Tuning an antibody against an AlpA family regulator

The target is an AlpA family phage regulatory protein from Spongiibacter, or possibly one domain of it.

Target sequence: MPEREILNREEVAALLGIAPQSLTNRIARGGPFPPYRELSPRCRVWLRSDVESWISTMPKRASASRKARNFRAAR

The binder is an antibody Fv, with each chain numbered sequentially rather than by an antibody scheme.

Starting design: VH: QVQLQESGPGLVKPSQTLSLTCTVSGYSITSVGSWNWIRQHPGKGLEWIGYIYSAGTTSYNPSLKSRVTISRDTSKNQFSLKLSSVTAADTAVYYCARRHRDDDYWGQGTLVTVSS VL: DVVMTQSPLSLPVTLGQPASISCRSSQSLVLGEGLNFLEWFQQRPGQSPRLLIYGASNRASGVPDRFSGSGSGTDFTLKISRVEAEDVGVYYCYQTYKSPYTFGQGTKLEIK

Predicted structure:
């Protein structure tokens, strides 16, 4: 039930605290992003428990961890 | 206490499929985190093979992805590695590991030798 | 693939003296400000690898404070402030910035 909840790009980006375009850019440029499944070449879906698992493996900042979103988008 | 233990044949003939199972106790494989297979070649370093996530999504090392399958059996709390068409180059110690941000659990490792 | 290069590959050290191991990545491992996808592992003789440092500079659970990590982007360092006998083993850096995840070739620390 919860492990099968399907998320779209906007929902995943909201969970990560980033703009949806930032998530798209990470995927296109090979940066860190949660694993997804492709229903078709233009249709990506995420499973909530996989996104949560990915978040649980992300590092945190060394000196600013109390303020940091470890998965915040980067340039 | 979380424990991971690899099991499977220690000797595999060339061209056959290497098959290993990681039995997990003290923790559910459906919980958050990634469940990894990693190998260590004799006298060499470590190589990441792939993982399976809590909902079953997998990711594989591209150098191996045509030959590798990682799967799970949630009823037995196990996840498994199959590597097809093995050669002597696949001789290694194989580890299963759970990864989490600030902690990890590894099995003891199991040596798999590919030889005629 | 991200290539991880360690230096030195062999590190003889006198007990009680400091040790320093360098790791360089072929690509940046930093996301944003200070979020580095770089880890350090220790493998004692006959044992499985053990996580020492994550996020370049954070000690993992149960790791003594004589271990510290530093660096960002492409250049990273593991330091042991005072080497003890149980520190003998091989040390690996590891990146999880992009697939395939890759290890450095290892640095063998020995007591001389």
């Amino acid at each position: 039930m919860p492990e099968r909840e399907i998320l779209n790009r906007e929902e995943v980006a909201a969970l990560l605290g980033i703009a949806p375009q930032s998530l798209t850019n990470r995927i296109a440029r090979g940066g860190p992003f949660p694993p997804y499944r492709e229903l078709s070449p233009r249709c990506r879906v995420w499973l909530r428990s996989d996104v949560e698992s990915w978040i649980s493996t992300m590092p945190k900042r060394a000196s600013a961890s109390r303020k940091a979103r470890n998965f915040r988008a980067a340039r | 206490q979380v424990q991971l233990q690899e099991s499977g044949p220690g000797l595999v003939k060339p061209s056959q499929t290497l098959s290993l199972t990681c039995t997990v106790s003290g923790y559910s494989i459906t919980s958050v985190g990634s469940w990894n297979w990693i190998r260590q070649h004799p006298g060499k370093g470590l190589e990441w093979i792939g993982y399976i996530y809590s909902a079953g999504t997998t990711s594989y090392n591209p150098s191996l992805k045509s030959r590798v399958t990682i799967s799970r059996d949630t009823s037995k709390n196990q996840f498994s590695l199959k590597l097809s068409s093995v050669t002597a180059a696949d001789t290694a110690v194989y580890y299963c590991a759970r990864r989490h941000r600030d902690d990890d659990y590894w099995g003891q490792g199991t040596l798999v030798t590919v030889s005629s | 693939d991200v290539v991880m290069t360690q230096s030195p590959l062999s590190l003889p050290v006198t007990l009680g003296q400091p040790a320093s191991i360098s790791c360089r990545s072929s690509q940046s491992l930093v996301l944003g400000e200070g979020l580095n996808f770089l880890e350090w592992f220790q493998q004692r003789p006959g044992q499985s690898p053990r996580l020492l440092i994550y996020g370049a500079s954070n000690r993992a659970s149960g790791v003594p404070d004589r271990f510290s990590g530093s660096g960002s982007g492409t250049d990273f360092t593991l330091k042991i402030s005072r080497v003890e006998a149980e520190d003998v083993g091989v040390y690996y850096c590891y990146q999880t910035y992009k697939s395939p995840y890759t290890f450095g070739q290892g640095t063998k620390l020995e007591i001389k």

The site spans a helix and nearby loops. The heavy chain meets the target helix bearing Asp50, Glu52, Ser53 and Ser56, along with Pro35 and Arg37, while the light chain covers target loop residues Pro32, Pro59 and Lys60. None of these antibodies has been made or tested; all structures and outcomes are computed. Each candidate is compared with its parent, the best design so far.

The first candidate has serine in place of light-chain Leu31 and isoleucine in place of light-chain Lys98. The leucine rests against target Arg26 and Pro32, while the lysine grazes target Arg29 and Gly30. One would expect this variant to bind far more weakly than the parent. It yields no reliable pose, so lost nonpolar contact is only a guess at the cause. Neither replacement is kept.

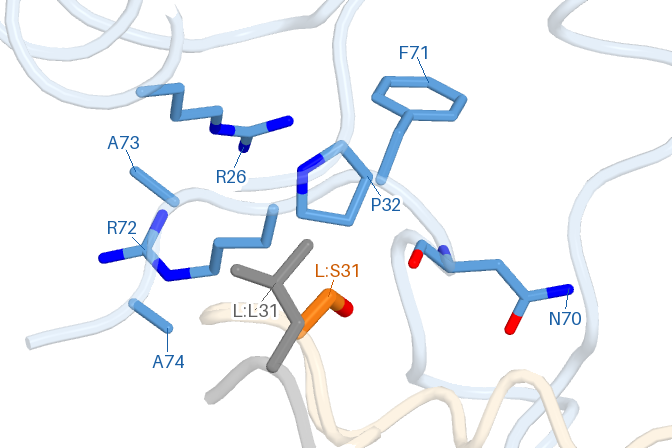
Serine (orange) in place of light-chain Leu31 (gray), overlaid on the parent's pose, with target residues including Arg26 and Pro32 in blue. In every panel, a dashed line is a polar contact in that particular model; only those that persist from model to model count as bonds in the text.

Next comes threonine in place of heavy-chain Tyr53, which lies against target Pro35, Asp50, Ser53 and Trp54. The swap is predicted to leave the antibody a stronger binder, and this becomes the parent. Threonine hydrogen-bonds to target Asp50, although heavy-chain Ser54 loses its bonds to target Ser49 and Ser53. A smaller side chain may let this loop settle more comfortably against the helix.

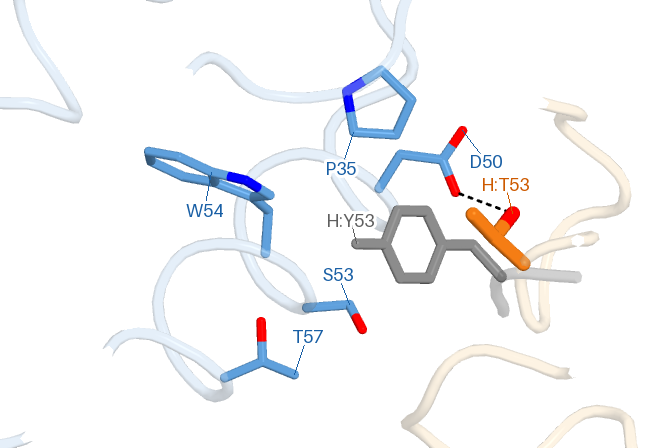
Threonine in place of heavy-chain Tyr53, beside target Pro35, Asp50, Ser53 and Trp54.

Another candidate puts alanine in place of heavy-chain Gly33, which brushes target Ser53, and arginine in place of heavy-chain Ser54, now without a lasting contact. With these, the antibody may well bind much as before, and the parent stays. The alanine finds no steady partner and the arginine only skims target Ser49 and Ser53, which probably adds too little to matter.

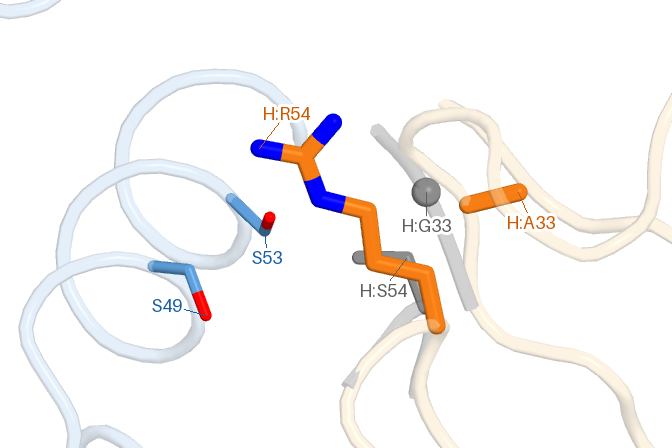
Alanine and arginine in place of heavy-chain Gly33 and Ser54, near target Ser49 and Ser53.

Now consider tyrosine in place of heavy-chain Val32, which touches target Ser53. One would expect far weaker binding, and the candidate is dropped. There is no dependable pose to explain why, though the ring may fit poorly given how this parent's neighboring residues sit.

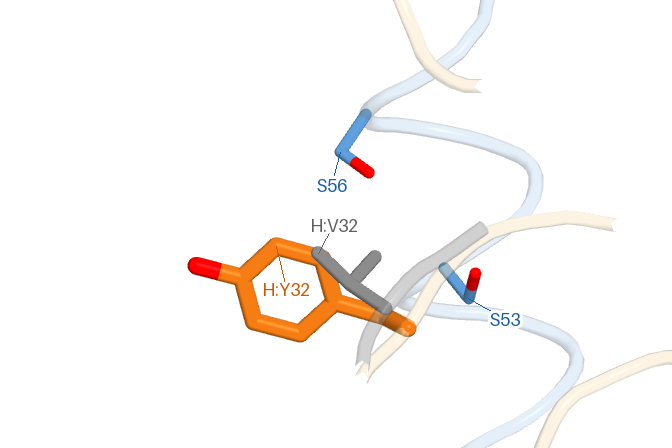
Tyrosine in place of heavy-chain Val32, overlaid on the parent's pose by target Ser53 and Ser56.

The next pair is isoleucine in place of heavy-chain Thr57 and valine in place of heavy-chain Arg101. The threonine hydrogen-bonds to target Arg37 and Asp50, and the arginine to the backbone of target Ser56. Swapping both is predicted to make a much weaker binder, so the parent stands. The variant cannot be placed with confidence. Neither new side chain can form hydrogen bonds, a plausible cause, but the blame cannot be divided.

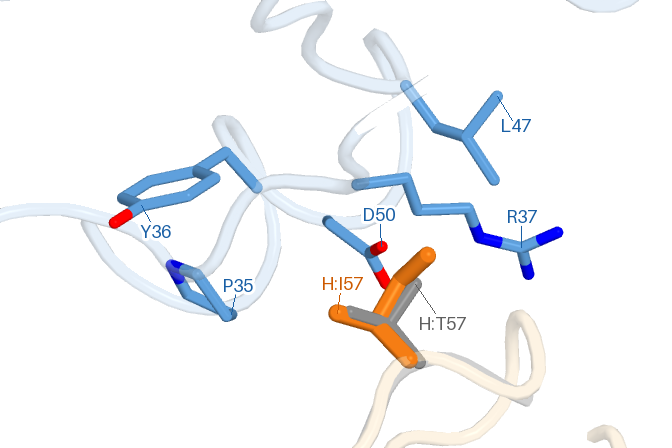
Isoleucine in place of heavy-chain Thr57, overlaid on the parent's pose near target Pro35, Arg37 and Asp50.

In the light chain, a candidate carries valine in place of Phe37 and serine in place of Gly55. The phenylalanine presses on target Pro32 and Pro59, and the glycine just reaches target Pro59 and Lys60. This antibody is predicted to bind far less avidly and is set aside. No trustworthy pose emerges, but aromatic rings stack well on prolines, so losing the ring is a reasonable suspect.

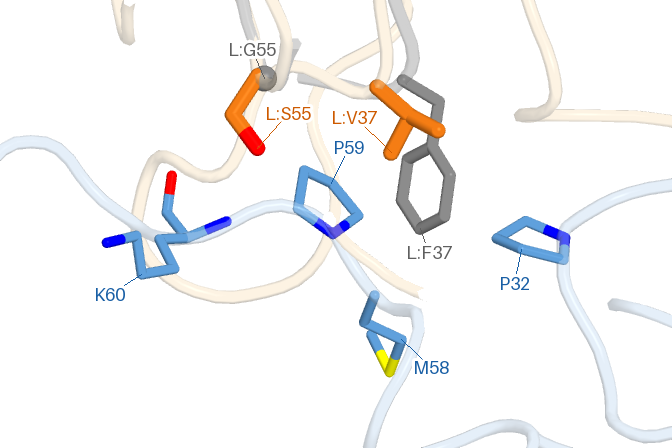
Valine and serine in place of light-chain Phe37 and Gly55, overlaid on the parent's pose by target Pro32, Pro59 and Lys60.

Back in the heavy chain, take leucine in place of Thr53 with arginine in place of Ser54. The threonine bonds to target Asp50, while the serine has no steady partner. One would expect this variant to bind far more tightly, and it becomes the parent. Leucine nestles against target Pro35, Asp50 and Ser53. Arginine forms a salt bridge with target Glu52 and hydrogen-bonds to Ser49 and, through its own backbone, Asp50. Since the same arginine did little earlier, leucine may position the loop so that it can engage, though neither replacement is tested alone.

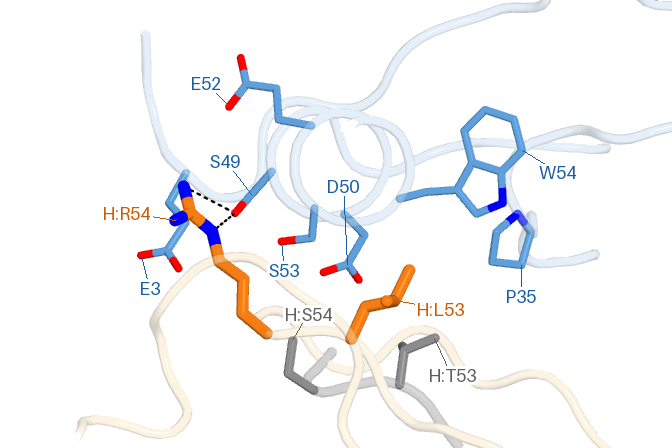
Leucine and arginine in place of heavy-chain Thr53 and Ser54, with target Pro35, Ser49, Asp50 and Glu52.

The following candidate has tyrosine in place of heavy-chain Val32, now touching target Ser53 and Ser56, and aspartate in place of light-chain Arg59, which holds no stable contact. The pair is predicted to make a stronger binder and is carried forward. Tyrosine covers both serines and hydrogen-bonds to target Glu52, which gives up its salt bridge to heavy-chain Arg54. Aspartate pairs with target Arg66. Either could contribute, and the remodelled heavy-chain loop may be why the once costly tyrosine now fits.

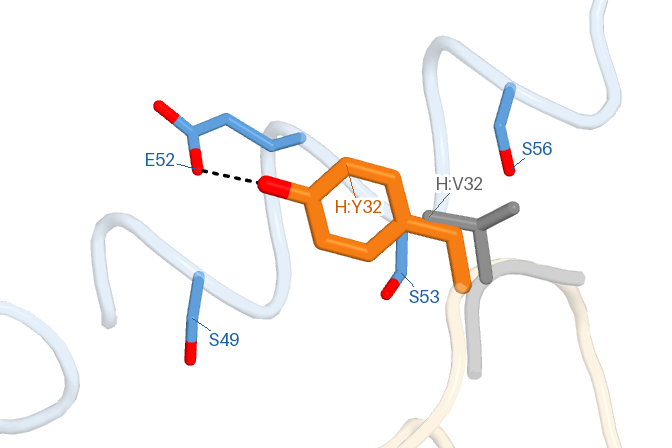
Tyrosine in place of heavy-chain Val32, beside target Glu52, Ser53 and Ser56.

Next are histidine in place of light-chain Phe37, which contacts target Pro32, Met58 and Pro59, and isoleucine in place of light-chain Tyr54, a framework residue against target Lys60. With these, the antibody is expected to bind far less avidly, and neither is kept. Histidine retains only Pro32, isoleucine meets Pro59 instead of Lys60, and other light-chain contacts with Lys60 vanish. Thinner coverage of this target loop is the likely cost.

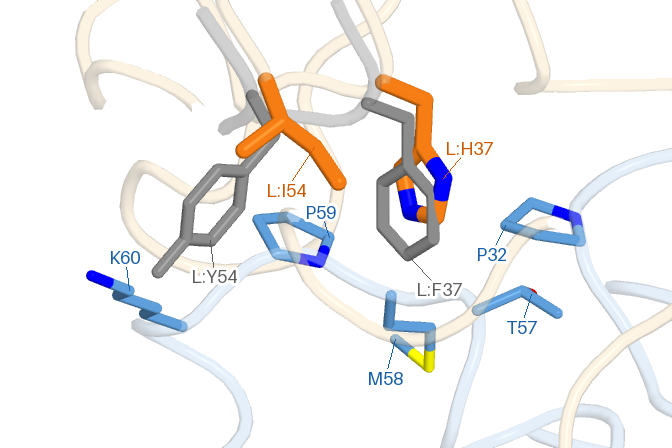
Histidine and isoleucine in place of light-chain Phe37 and Tyr54, near target Pro32, Met58, Pro59 and Lys60.

Leucine in place of light-chain Lys98 changes a residue that now leans on target Gly30. One would expect about equally tight binding, and the parent stays. Leucine makes the same contact, suggesting that the positive charge is dispensable.

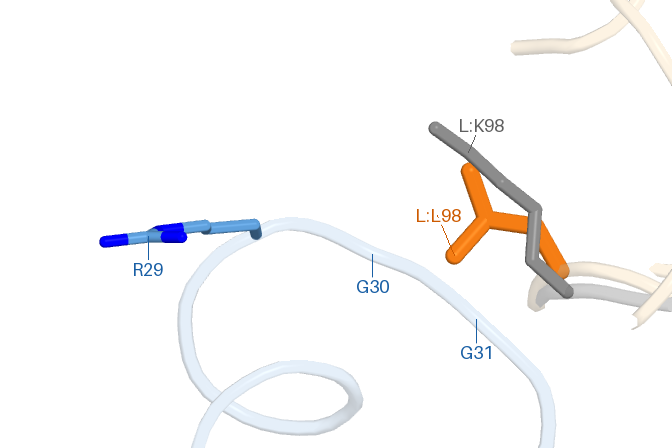
Leucine in place of light-chain Lys98, by target Arg29, Gly30 and Gly31.

Another candidate puts glycine in place of that same light-chain Lys98 and leucine in place of heavy-chain Ser31, which grazes target Ser53. The swaps are predicted to leave a similarly good binder and are not adopted. Glycine scarcely reaches target Gly30, and leucine only brushes Ser53. Both positions appear peripheral.

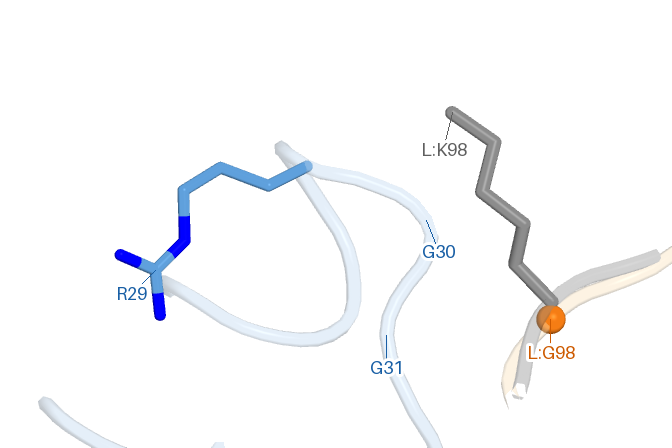
Glycine in place of light-chain Lys98, by target Arg29, Gly30 and Gly31.

Now the light chain takes serine in place of Tyr54 and valine in place of Lys98, residues touching target Lys60 and Gly30 respectively. The modelled antibody may well bind as before, so the parent remains. Valine keeps the Gly30 contact, while serine loses touch with the target. The tyrosine thus seems expendable, which points to light-chain Phe37 as the likelier loss in the histidine candidate.

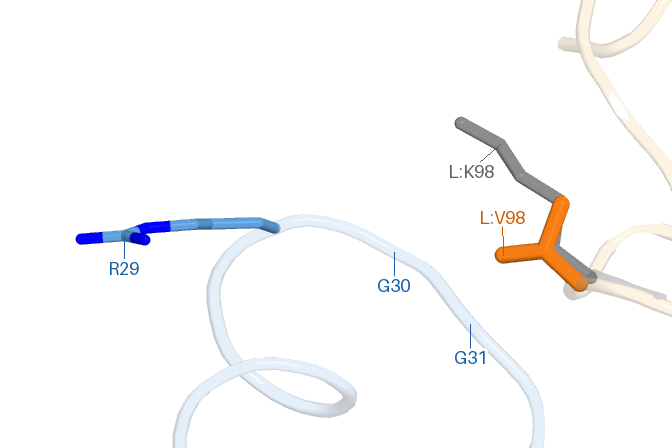
Valine in place of light-chain Lys98, by target Arg29, Gly30 and Gly31.

Consider serine in place of heavy-chain Tyr32 with glutamine in place of light-chain Phe37. The tyrosine lies along target Glu52, Ser53 and Ser56, and the phenylalanine on target Pro32, Met58 and Pro59. One would expect far weaker binding, and the candidate is discarded. No convincing pose results. Removing a ring from each chain probably strips away packing, in unknown shares.

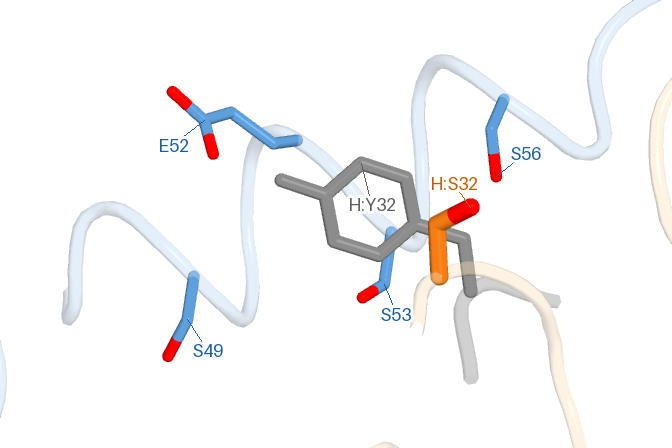
Serine in place of heavy-chain Tyr32, near target Glu52, Ser53 and Ser56.

Aspartate in place of heavy-chain Thr57 alters a residue that, in this parent, touches target Pro35 and hydrogen-bonds to Arg37 and Asp50. The swap is predicted to leave a much weaker binder and is rejected. Aspartate keeps the Pro35 contact but loses the hydrogen bonds and sits close to target Asp50, where the like charges presumably repel.

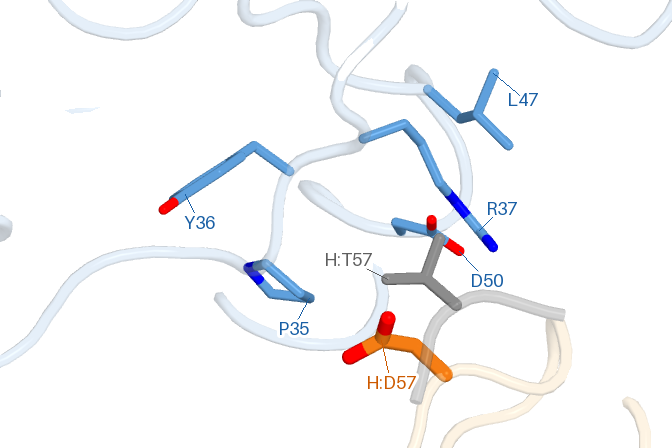
Aspartate in place of heavy-chain Thr57, beside target Pro35, Arg37 and Asp50.

A further candidate restores arginine in place of light-chain Asp59, the partner of target Arg66, and puts glutamate in place of light-chain Lys98, against target Gly30. The antibody is predicted to bind about as avidly, and the parent stays. The salt bridge disappears, while glutamate bonds to the backbone of target Gly31. Either the bridge is worth little or the new bond offsets its loss.

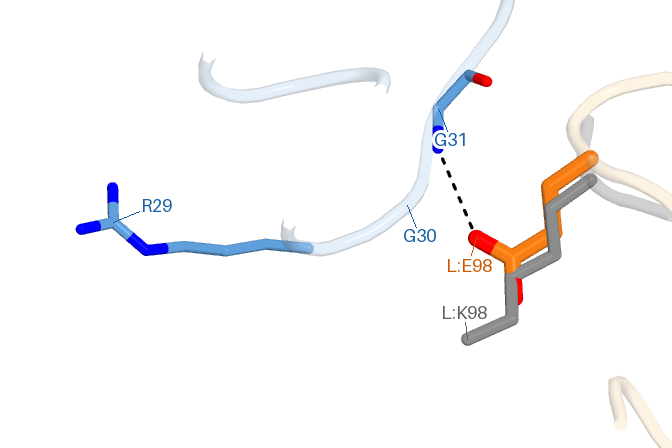
Glutamate in place of light-chain Lys98, by target Arg29, Gly30 and Gly31.

Next is tryptophan in place of light-chain Tyr54, which rests on target Lys60. One would expect this variant to bind far more weakly, and it is not kept. Tryptophan touches both Pro59 and Lys60 of the target, so the contacts do not explain the drop. Since serine is tolerated here, excess bulk is one possibility.

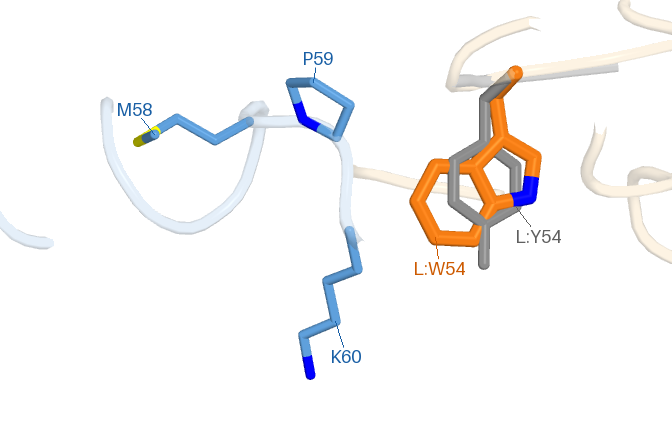
Tryptophan in place of light-chain Tyr54, near target Met58, Pro59 and Lys60.

Serine in place of light-chain Asn58 changes a residue that hydrogen-bonds to the backbone of target Lys60. The swap is predicted to leave a roughly equal binder, and the parent stands. The shorter serine makes no lasting contact, so that bond probably contributes little.

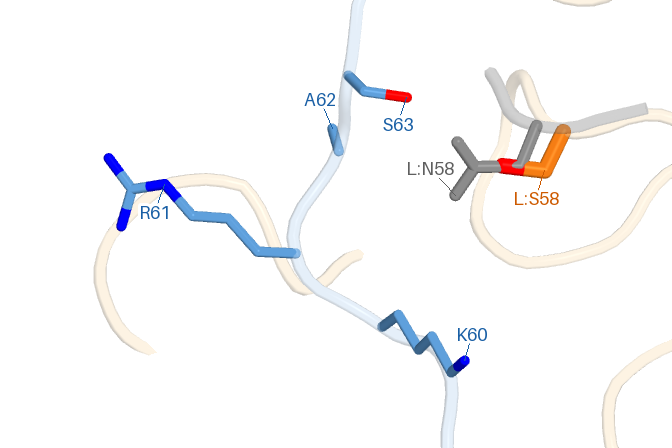
Serine in place of light-chain Asn58, near target Lys60, Arg61, Ala62 and Ser63.

The best design overall has heavy-chain tyrosine in place of Val32, leucine in place of Tyr53 and arginine in place of Ser54, plus light-chain aspartate in place of Arg59. It is predicted to bind far better than the start, with a confidently modelled interface.

Final design: VH: QVQLQESGPGLVKPSQTLSLTCTVSGYSITSYGSWNWIRQHPGKGLEWIGYILRAGTTSYNPSLKSRVTISRDTSKNQFSLKLSSVTAADTAVYYCARRHRDDDYWGQGTLVTVSS VL: DVVMTQSPLSLPVTLGQPASISCRSSQSLVLGEGLNFLEWFQQRPGQSPRLLIYGASNDASGVPDRFSGSGSGTDFTLKISRVEAEDVGVYYCYQTYKSPYTFGQGTKLEIK

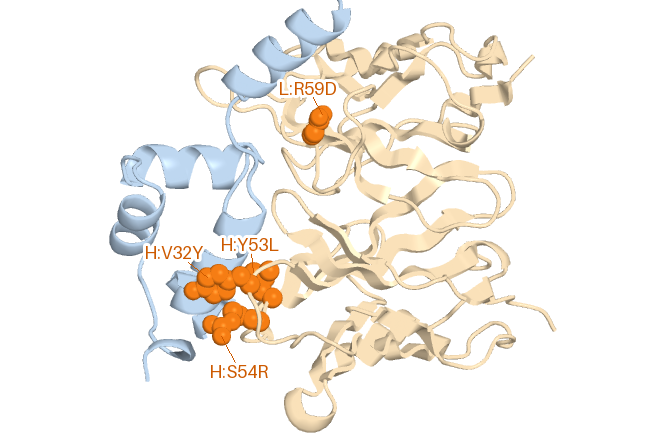
The final complex, with the target pale blue, the antibody pale orange and the changed side chains as orange spheres.

Against the target helix, the predictions favor heavy-chain Leu53 and Arg54 together, supplying nonpolar contact with target Pro35 and a loop backbone that bonds to Asp50. They favor heavy-chain Tyr32 beside target Glu52 only with that pair present. Heavy-chain position 57 appears to need a small, neutral hydrogen-bonding side chain such as threonine, and negative charge there is best avoided. Heavy-chain Arg101, which grips the target backbone, seems worth keeping, though it is never changed alone.

In the light chain, the predictions favor keeping phenylalanine at 37 against target Pro32 and Pro59, and probably leucine at 31, although both lessons come from paired replacements. Light-chain position 54 accepts tyrosine or serine but not tryptophan, 58 tolerates serine, and 98 accepts varied side chains. Light-chain Asp59 offers a salt bridge to target Arg66, but its separate worth remains uncertain.